# Mutating a minibinder against a family 35 carbohydrate-binding module

The surface this binder covers is a spread of beta strands, rich in serine and threonine, with exposed leucines and a rim of loops. It belongs to a carbohydrate-binding module family 35 protein from the Pleosporaceae fungi. The 63-residue minibinder meets it with two helices and adjoining loops.

Target sequence: MLFLPTLLLTSTTTTTLASPLPFSNSCTPNNLLQNPSFESNPSDLTPWLSLATGSFSSRTLSRDNPGGHNSATAYIASCNSSADILSTLTLSQSYIEVAGGKTVECYAWVRRGEAGKGRARVEVFLDGGSCGGVVEVGEGQEEWVKVGGKVVVQDVGAGGVGHTVAVTVQGYGAEGDGGWSVAIDDVGVVVGC

Starting binder: MKYKIEITPSEEYKNHPLLRKFLLKEMRKAAKTTGMTVEEYYKLFAETGETDFKMVNWKVTKL

Every structure here, and every gain, loss or tie, is a computational estimate rather than a measurement. Each mutant is built from and compared with the current lead, the best design so far. Mutations are always in the binder.

## M36N+D52S

After M36N+D52S, predicted affinity for the target is far lower. In the starting binder, D52 forms a salt bridge with target R59 and hydrogen bonds to target S50 and Y75, while M36 only grazes the target. Serine is shorter and uncharged, so losing that network is a plausible cause. However, the mutant cannot be placed reliably on the target, and M36N may contribute. The starting design remains the lead.

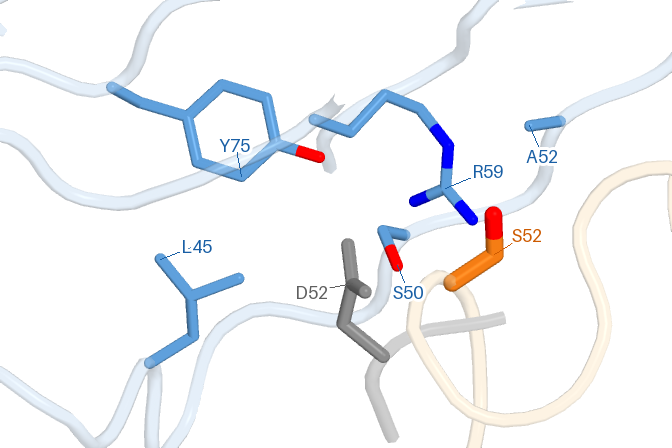
D52S laid onto the starting pose near target S50, R59 and Y75, with the old side chain gray, the new one orange and target residues blue. Throughout, dashed lines are the polar contacts of just the one model drawn; the description keeps to bonds found in a majority of the models.

## K29V+F53S

The predicted binding outcome for K29V+F53S is a gain. Binder V29 rests against target T164, where lysine made a hydrogen bond. Binder S53 keeps contact with target L49 and adds a hydrogen bond to the W48 backbone. Meanwhile, binder K25 gains a salt bridge with target D127 and hydrogen bonds to G162 and T164, perhaps because a competing lysine has gone. Both mutations carry forward, though their shares of the gain are unknown.

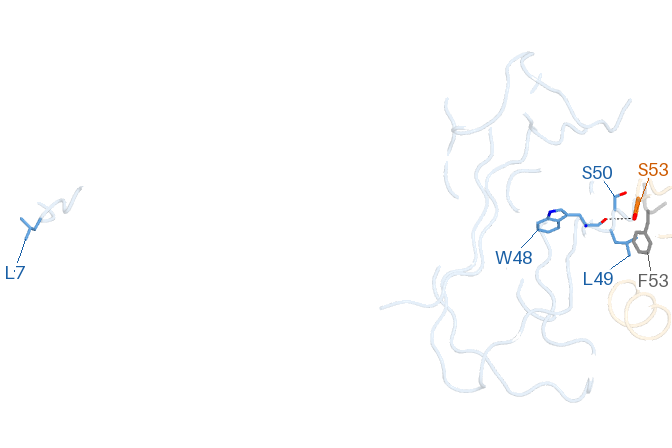
F53S beside target W48, L49 and S50.

## F22A+L23V

With F22A+L23V, modelled binding rises. Binder A22 stays against target Y95 and trades contact with S94 for V161, while binder V23 still meets target L49. Binder K21 gains a hydrogen bond to the target's G159 backbone, although contacts farther along the helix drop away. Smaller side chains may let this end of the helix settle against the target's loops. The pair joins the lead.

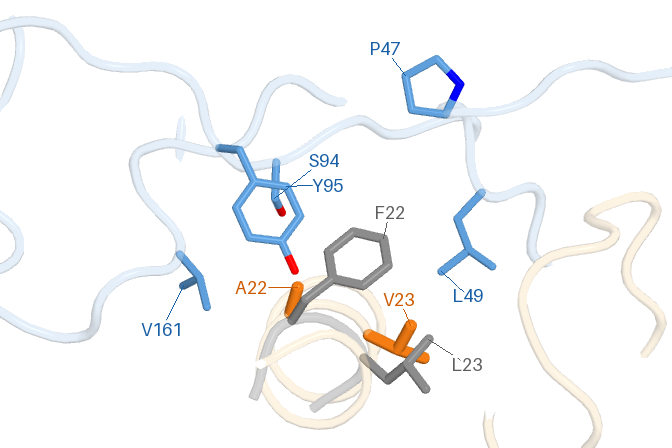
F22A+L23V near target L49, S94, Y95 and V161.

## K32Q

Under K32Q, computed affinity barely moves. Both side chains lie against target G128, and glutamine adds a hydrogen bond to its backbone. That bond may merely replace one with water, for little net benefit. The lead keeps K32.

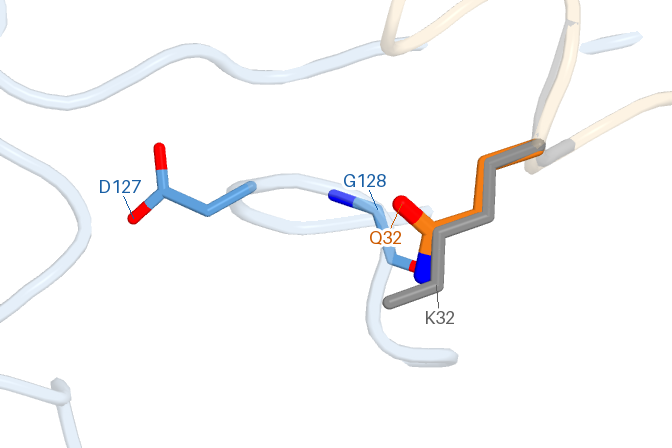
K32Q next to target D127 and G128.

## W58I

After W58I, predicted affinity is higher. The tryptophan, on the binder's second strand, has no lasting contact with the target, and isoleucine only brushes target L49 and L51. Some contacts elsewhere disappear, including the hydrogen bond from binder Y13 to target T46, so the contacts do not explain the gain. W58I carries forward.

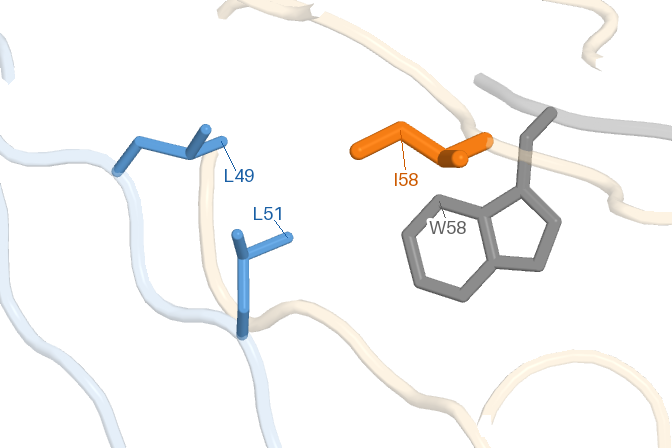
W58I with target L49 and L51.

## E26D

Against the current lead, E26D is a predicted wash. In the binder's first helix, the shorter aspartate gives up packing against target Q93 and T164 but still touches L49 and hydrogen bonds to S92 and S94. Those retained contacts may matter more than reach. E26 stays.

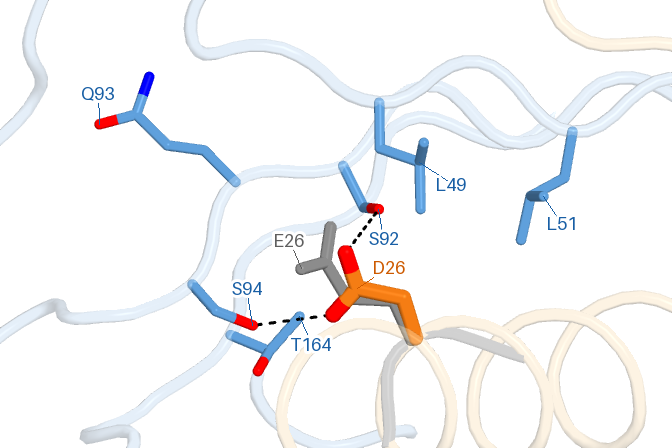
E26D among target L49, S92, Q93, S94 and T164.

## Y41F+T48D

Modelled binding holds steady with Y41F+T48D, both in the binder's second helix. F41 keeps a ring against target T53 and also reaches L51, suggesting the tyrosine hydroxyl is dispensable. Binder D48 hydrogen bonds to the target's G54 backbone just as threonine does. Neither mutation is kept.

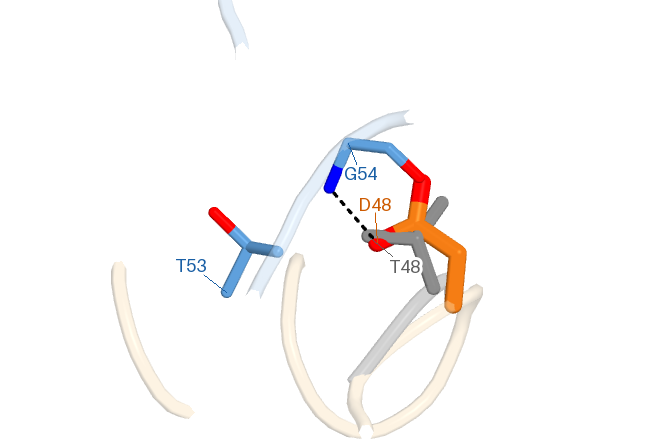
T48D beside target T53 and G54.

## L18E+T34I

Under L18E+T34I, expected affinity stays about level. Binder E18 loses leucine's packing against target G160 and V161 but keeps its main-chain hydrogen bond to Y95, which needs no particular side chain. Binder I34, branched like threonine, covers the same target residues, T88 and Q170. The lead is unchanged.

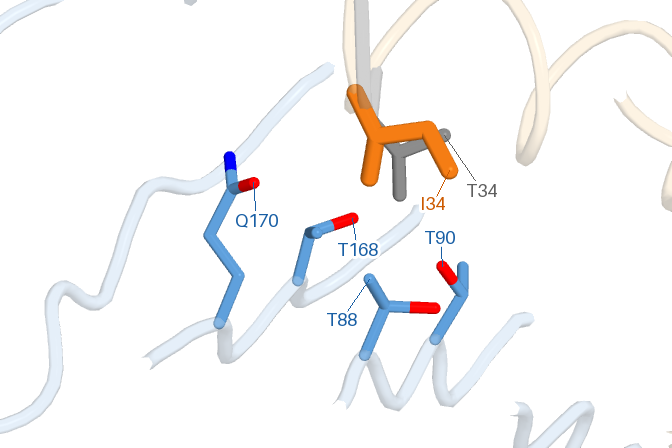
T34I near target T88, T90 and Q170.

## E26N+E50V

After E26N+E50V, predicted affinity is about the same. Binder N26 hydrogen bonds to target S92 and S94 without needing a charge. Binder V50 forfeits the salt bridge to target R59 but preserves the backbone pairing with A52. Neither acid seems essential, and the mutant is set aside.

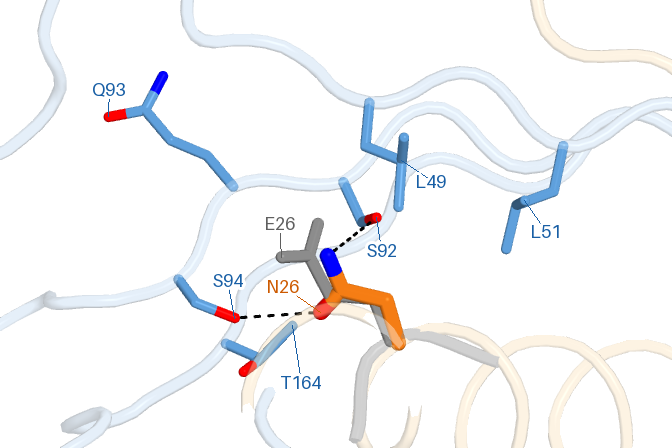
E26N facing target L49, S92 and S94.

## T33A+Y41F

The computed outcome for T33A+Y41F is a tie with the current lead. Binder A33 lacks the hydroxyl that bonds to target T168, yet still nestles against that residue and F125. Binder F41 again touches target L51 and T53. Packing appears sufficient at both positions, and the lead stays as it is.

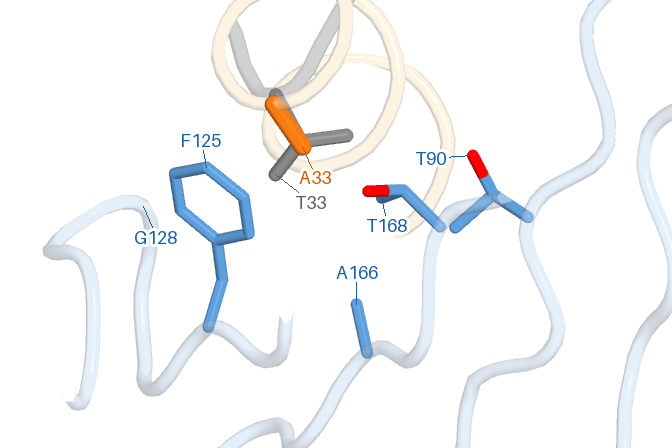
T33A with target F125, A166 and T168.

## H16T+T34N

With H16T+T34N, modelled binding holds level. Binder T16 scarcely reaches target Y95, which histidine leans on. Binder N34 stays against target T88 and adds hydrogen bonds to T90 and Q170. These effects may cancel, or each may be small. Neither mutation carries forward.

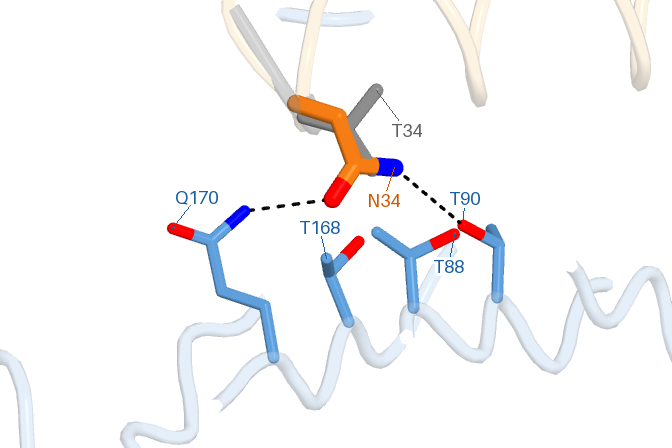
T34N among target T88, T90, T168 and Q170.

## T33A+T51V

Under T33A+T51V, predicted affinity hardly shifts. Binder A33 again drops the hydrogen bond to target T168. In the loop after the second helix, binder V51 exchanges a hydrogen bond to the target's S50 backbone for nonpolar contact with target L51. Other contacts rearrange too, apparently in an even trade. The lead retains both threonines.

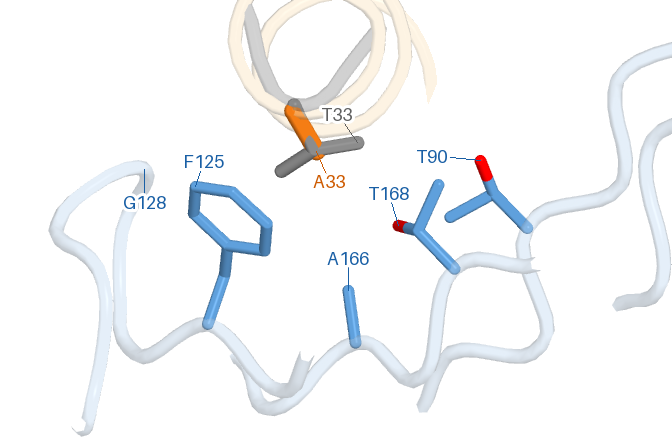
T33A near target T90, F125 and T168.

## K54H+M55G

After K54H+M55G, predicted affinity is lower. Binder H54 preserves lysine's contacts with target S43 and D44, but glycine cannot replace methionine's packing against target T46 and P47. Binder T51 and D52 also lose hydrogen bonds to target S50. A missing side chain and a more flexible backbone could loosen the whole loop, though neither mutation is tested alone. Both are dropped.

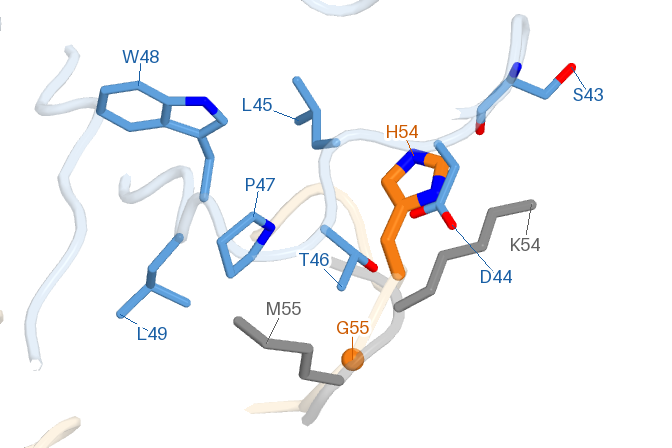
K54H+M55G along target S43, D44, T46 and P47.

## L18F+V29L

Compared with the current lead, L18F+V29L is a wash in predicted binding. Binder F18 covers target G160 and V161 as leucine does, and binder L29 matches valine's contacts with target D127 and T164. The added bulk finds no new partners, which may be why it brings no benefit. The lead stands.

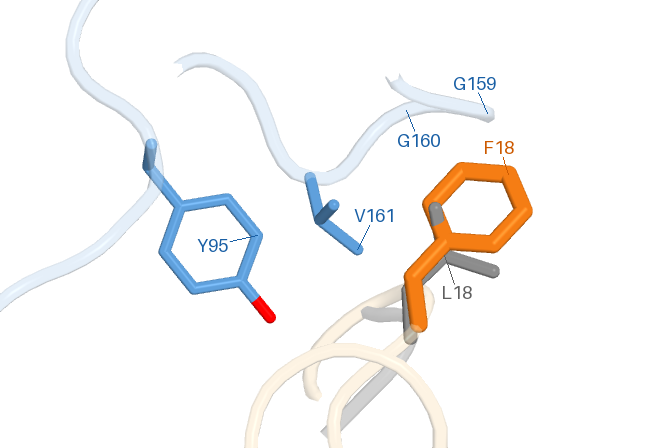
L18F beside target Y95, G160 and V161.

## H16E

Modelled binding is essentially unchanged with H16E. Glutamate in this binder loop loses histidine's contact with target Y95, and binder P17 loses its backbone hydrogen bond to that tyrosine. Binder L18 now packs against the tyrosine, possibly compensating. H16 remains.

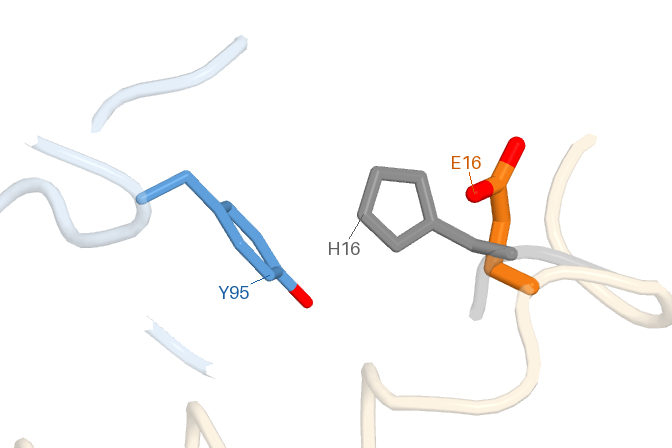
H16E with target Y95.

## A30L+E50M

Under A30L+E50M, computed affinity moves downward. Binder L30 reaches target L51 as well as T90, but K21, E26 and T33 on the same binder helix lose packing. Binder M50 keeps the backbone bond to target A52 and touches R59 without a salt bridge. Since E26N+E50V tolerates losing that bridge, crowding by leucine is a reasonable but unproven explanation. The pair is discarded.

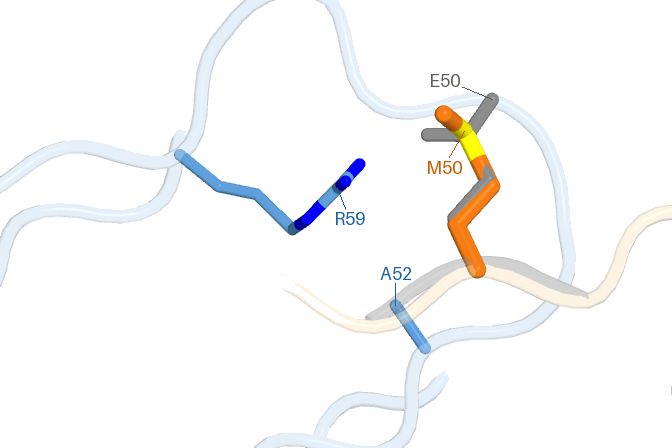
E50M next to target A52 and R59.

## L18A+D52E

After L18A+D52E, expected affinity is much the same. Binder A18 sheds its packing but holds the main-chain bond to target Y95. Binder E52 maintains the salt bridge with target R59 and hydrogen bonds to Y75 and the S50 backbone. Set beside M36N+D52S, this suggests that an acid matters here, with some latitude in length. The lead keeps L18 and D52.

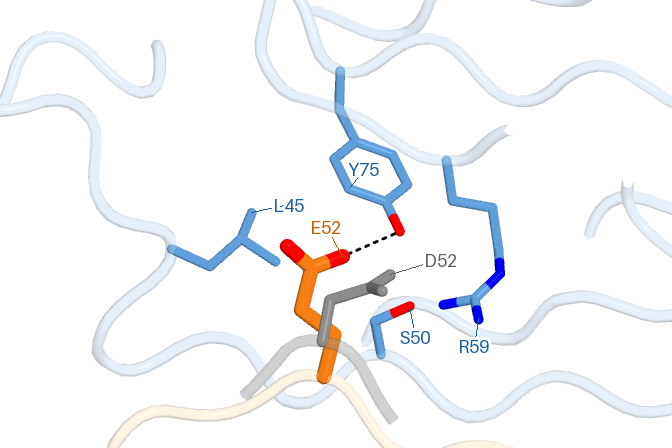
D52E among target L45, S50, R59 and Y75.

## K21Y

The predicted binding outcome for K21Y is a draw. Tyrosine in the binder's first helix keeps contact with target V161 but loses lysine's hydrogen bond to the G159 backbone. That bond probably contributes little on its own. The mutation is not adopted.

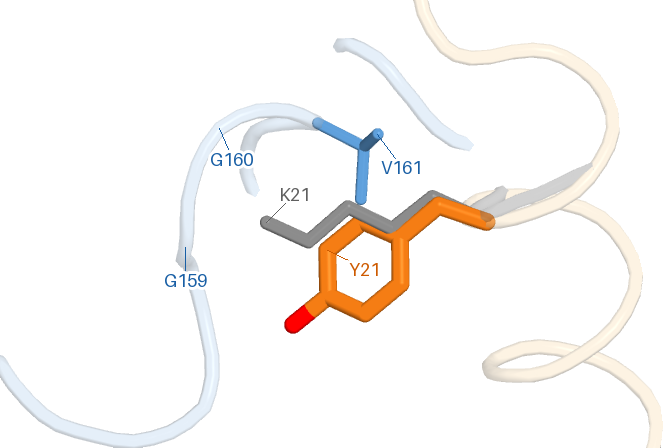
K21Y near target G159, G160 and V161.

## F22A+L23V+K29V+F53S+W58I

The best design overall carries these five mutations and is predicted to bind far better than the starting binder, with a confidently modelled interface.

Final binder: MKYKIEITPSEEYKNHPLLRKAVLKEMRVAAKTTGMTVEEYYKLFAETGETDSKMVNIKVTKL

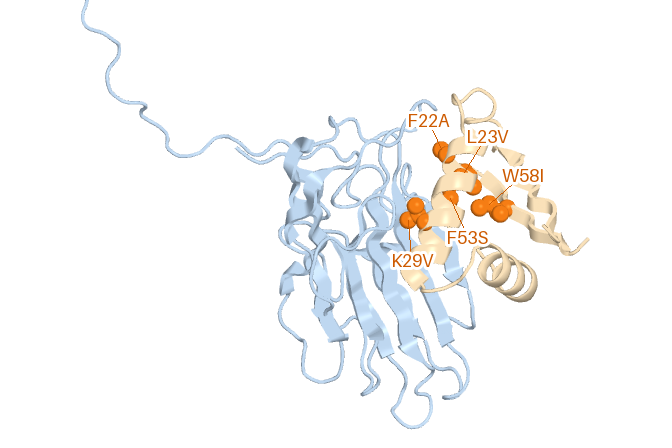
The whole final complex, with the target pale blue, the binder pale orange and side chains that differ from the start as orange spheres.

## What this target wants

The predictions favor a helix lying across the target's strands, with modest nonpolar side chains facing the surface. Binder A22 meets target Y95 and V161, binder V23 meets target L49, and binder A30 meets target T90. Alongside them, binder V29 and K25 engage target D127 and T164. Binder position 26 suits a hydrogen-bonding partner for target S92 and S94, whether glutamate, aspartate or asparagine.

They also favor a binder loop running along the target strand that holds S50 and A52. Its apparent anchors are backbone pairing at binder position 50, an acid at 52 for target R59 and Y75, and methionine at 55 against target T46 and P47. Serine suffices at binder position 53, and isoleucine is preferred to tryptophan at 58 for unclear reasons. Aromatic rings at binder positions 41 and 45 cover the patch around target L51 and T53, although no mutant tests their removal.

Binder positions 16, 18, 21, 32, 33, 34, 48 and 51 tolerate the substitutions tried, and extra bulk or hydrogen bonds there bring no predicted gain. With the caution that each warning comes from a double mutant, the predictions argue against removing the acid at binder position 52, putting glycine at 55, or enlarging the alanine at 30.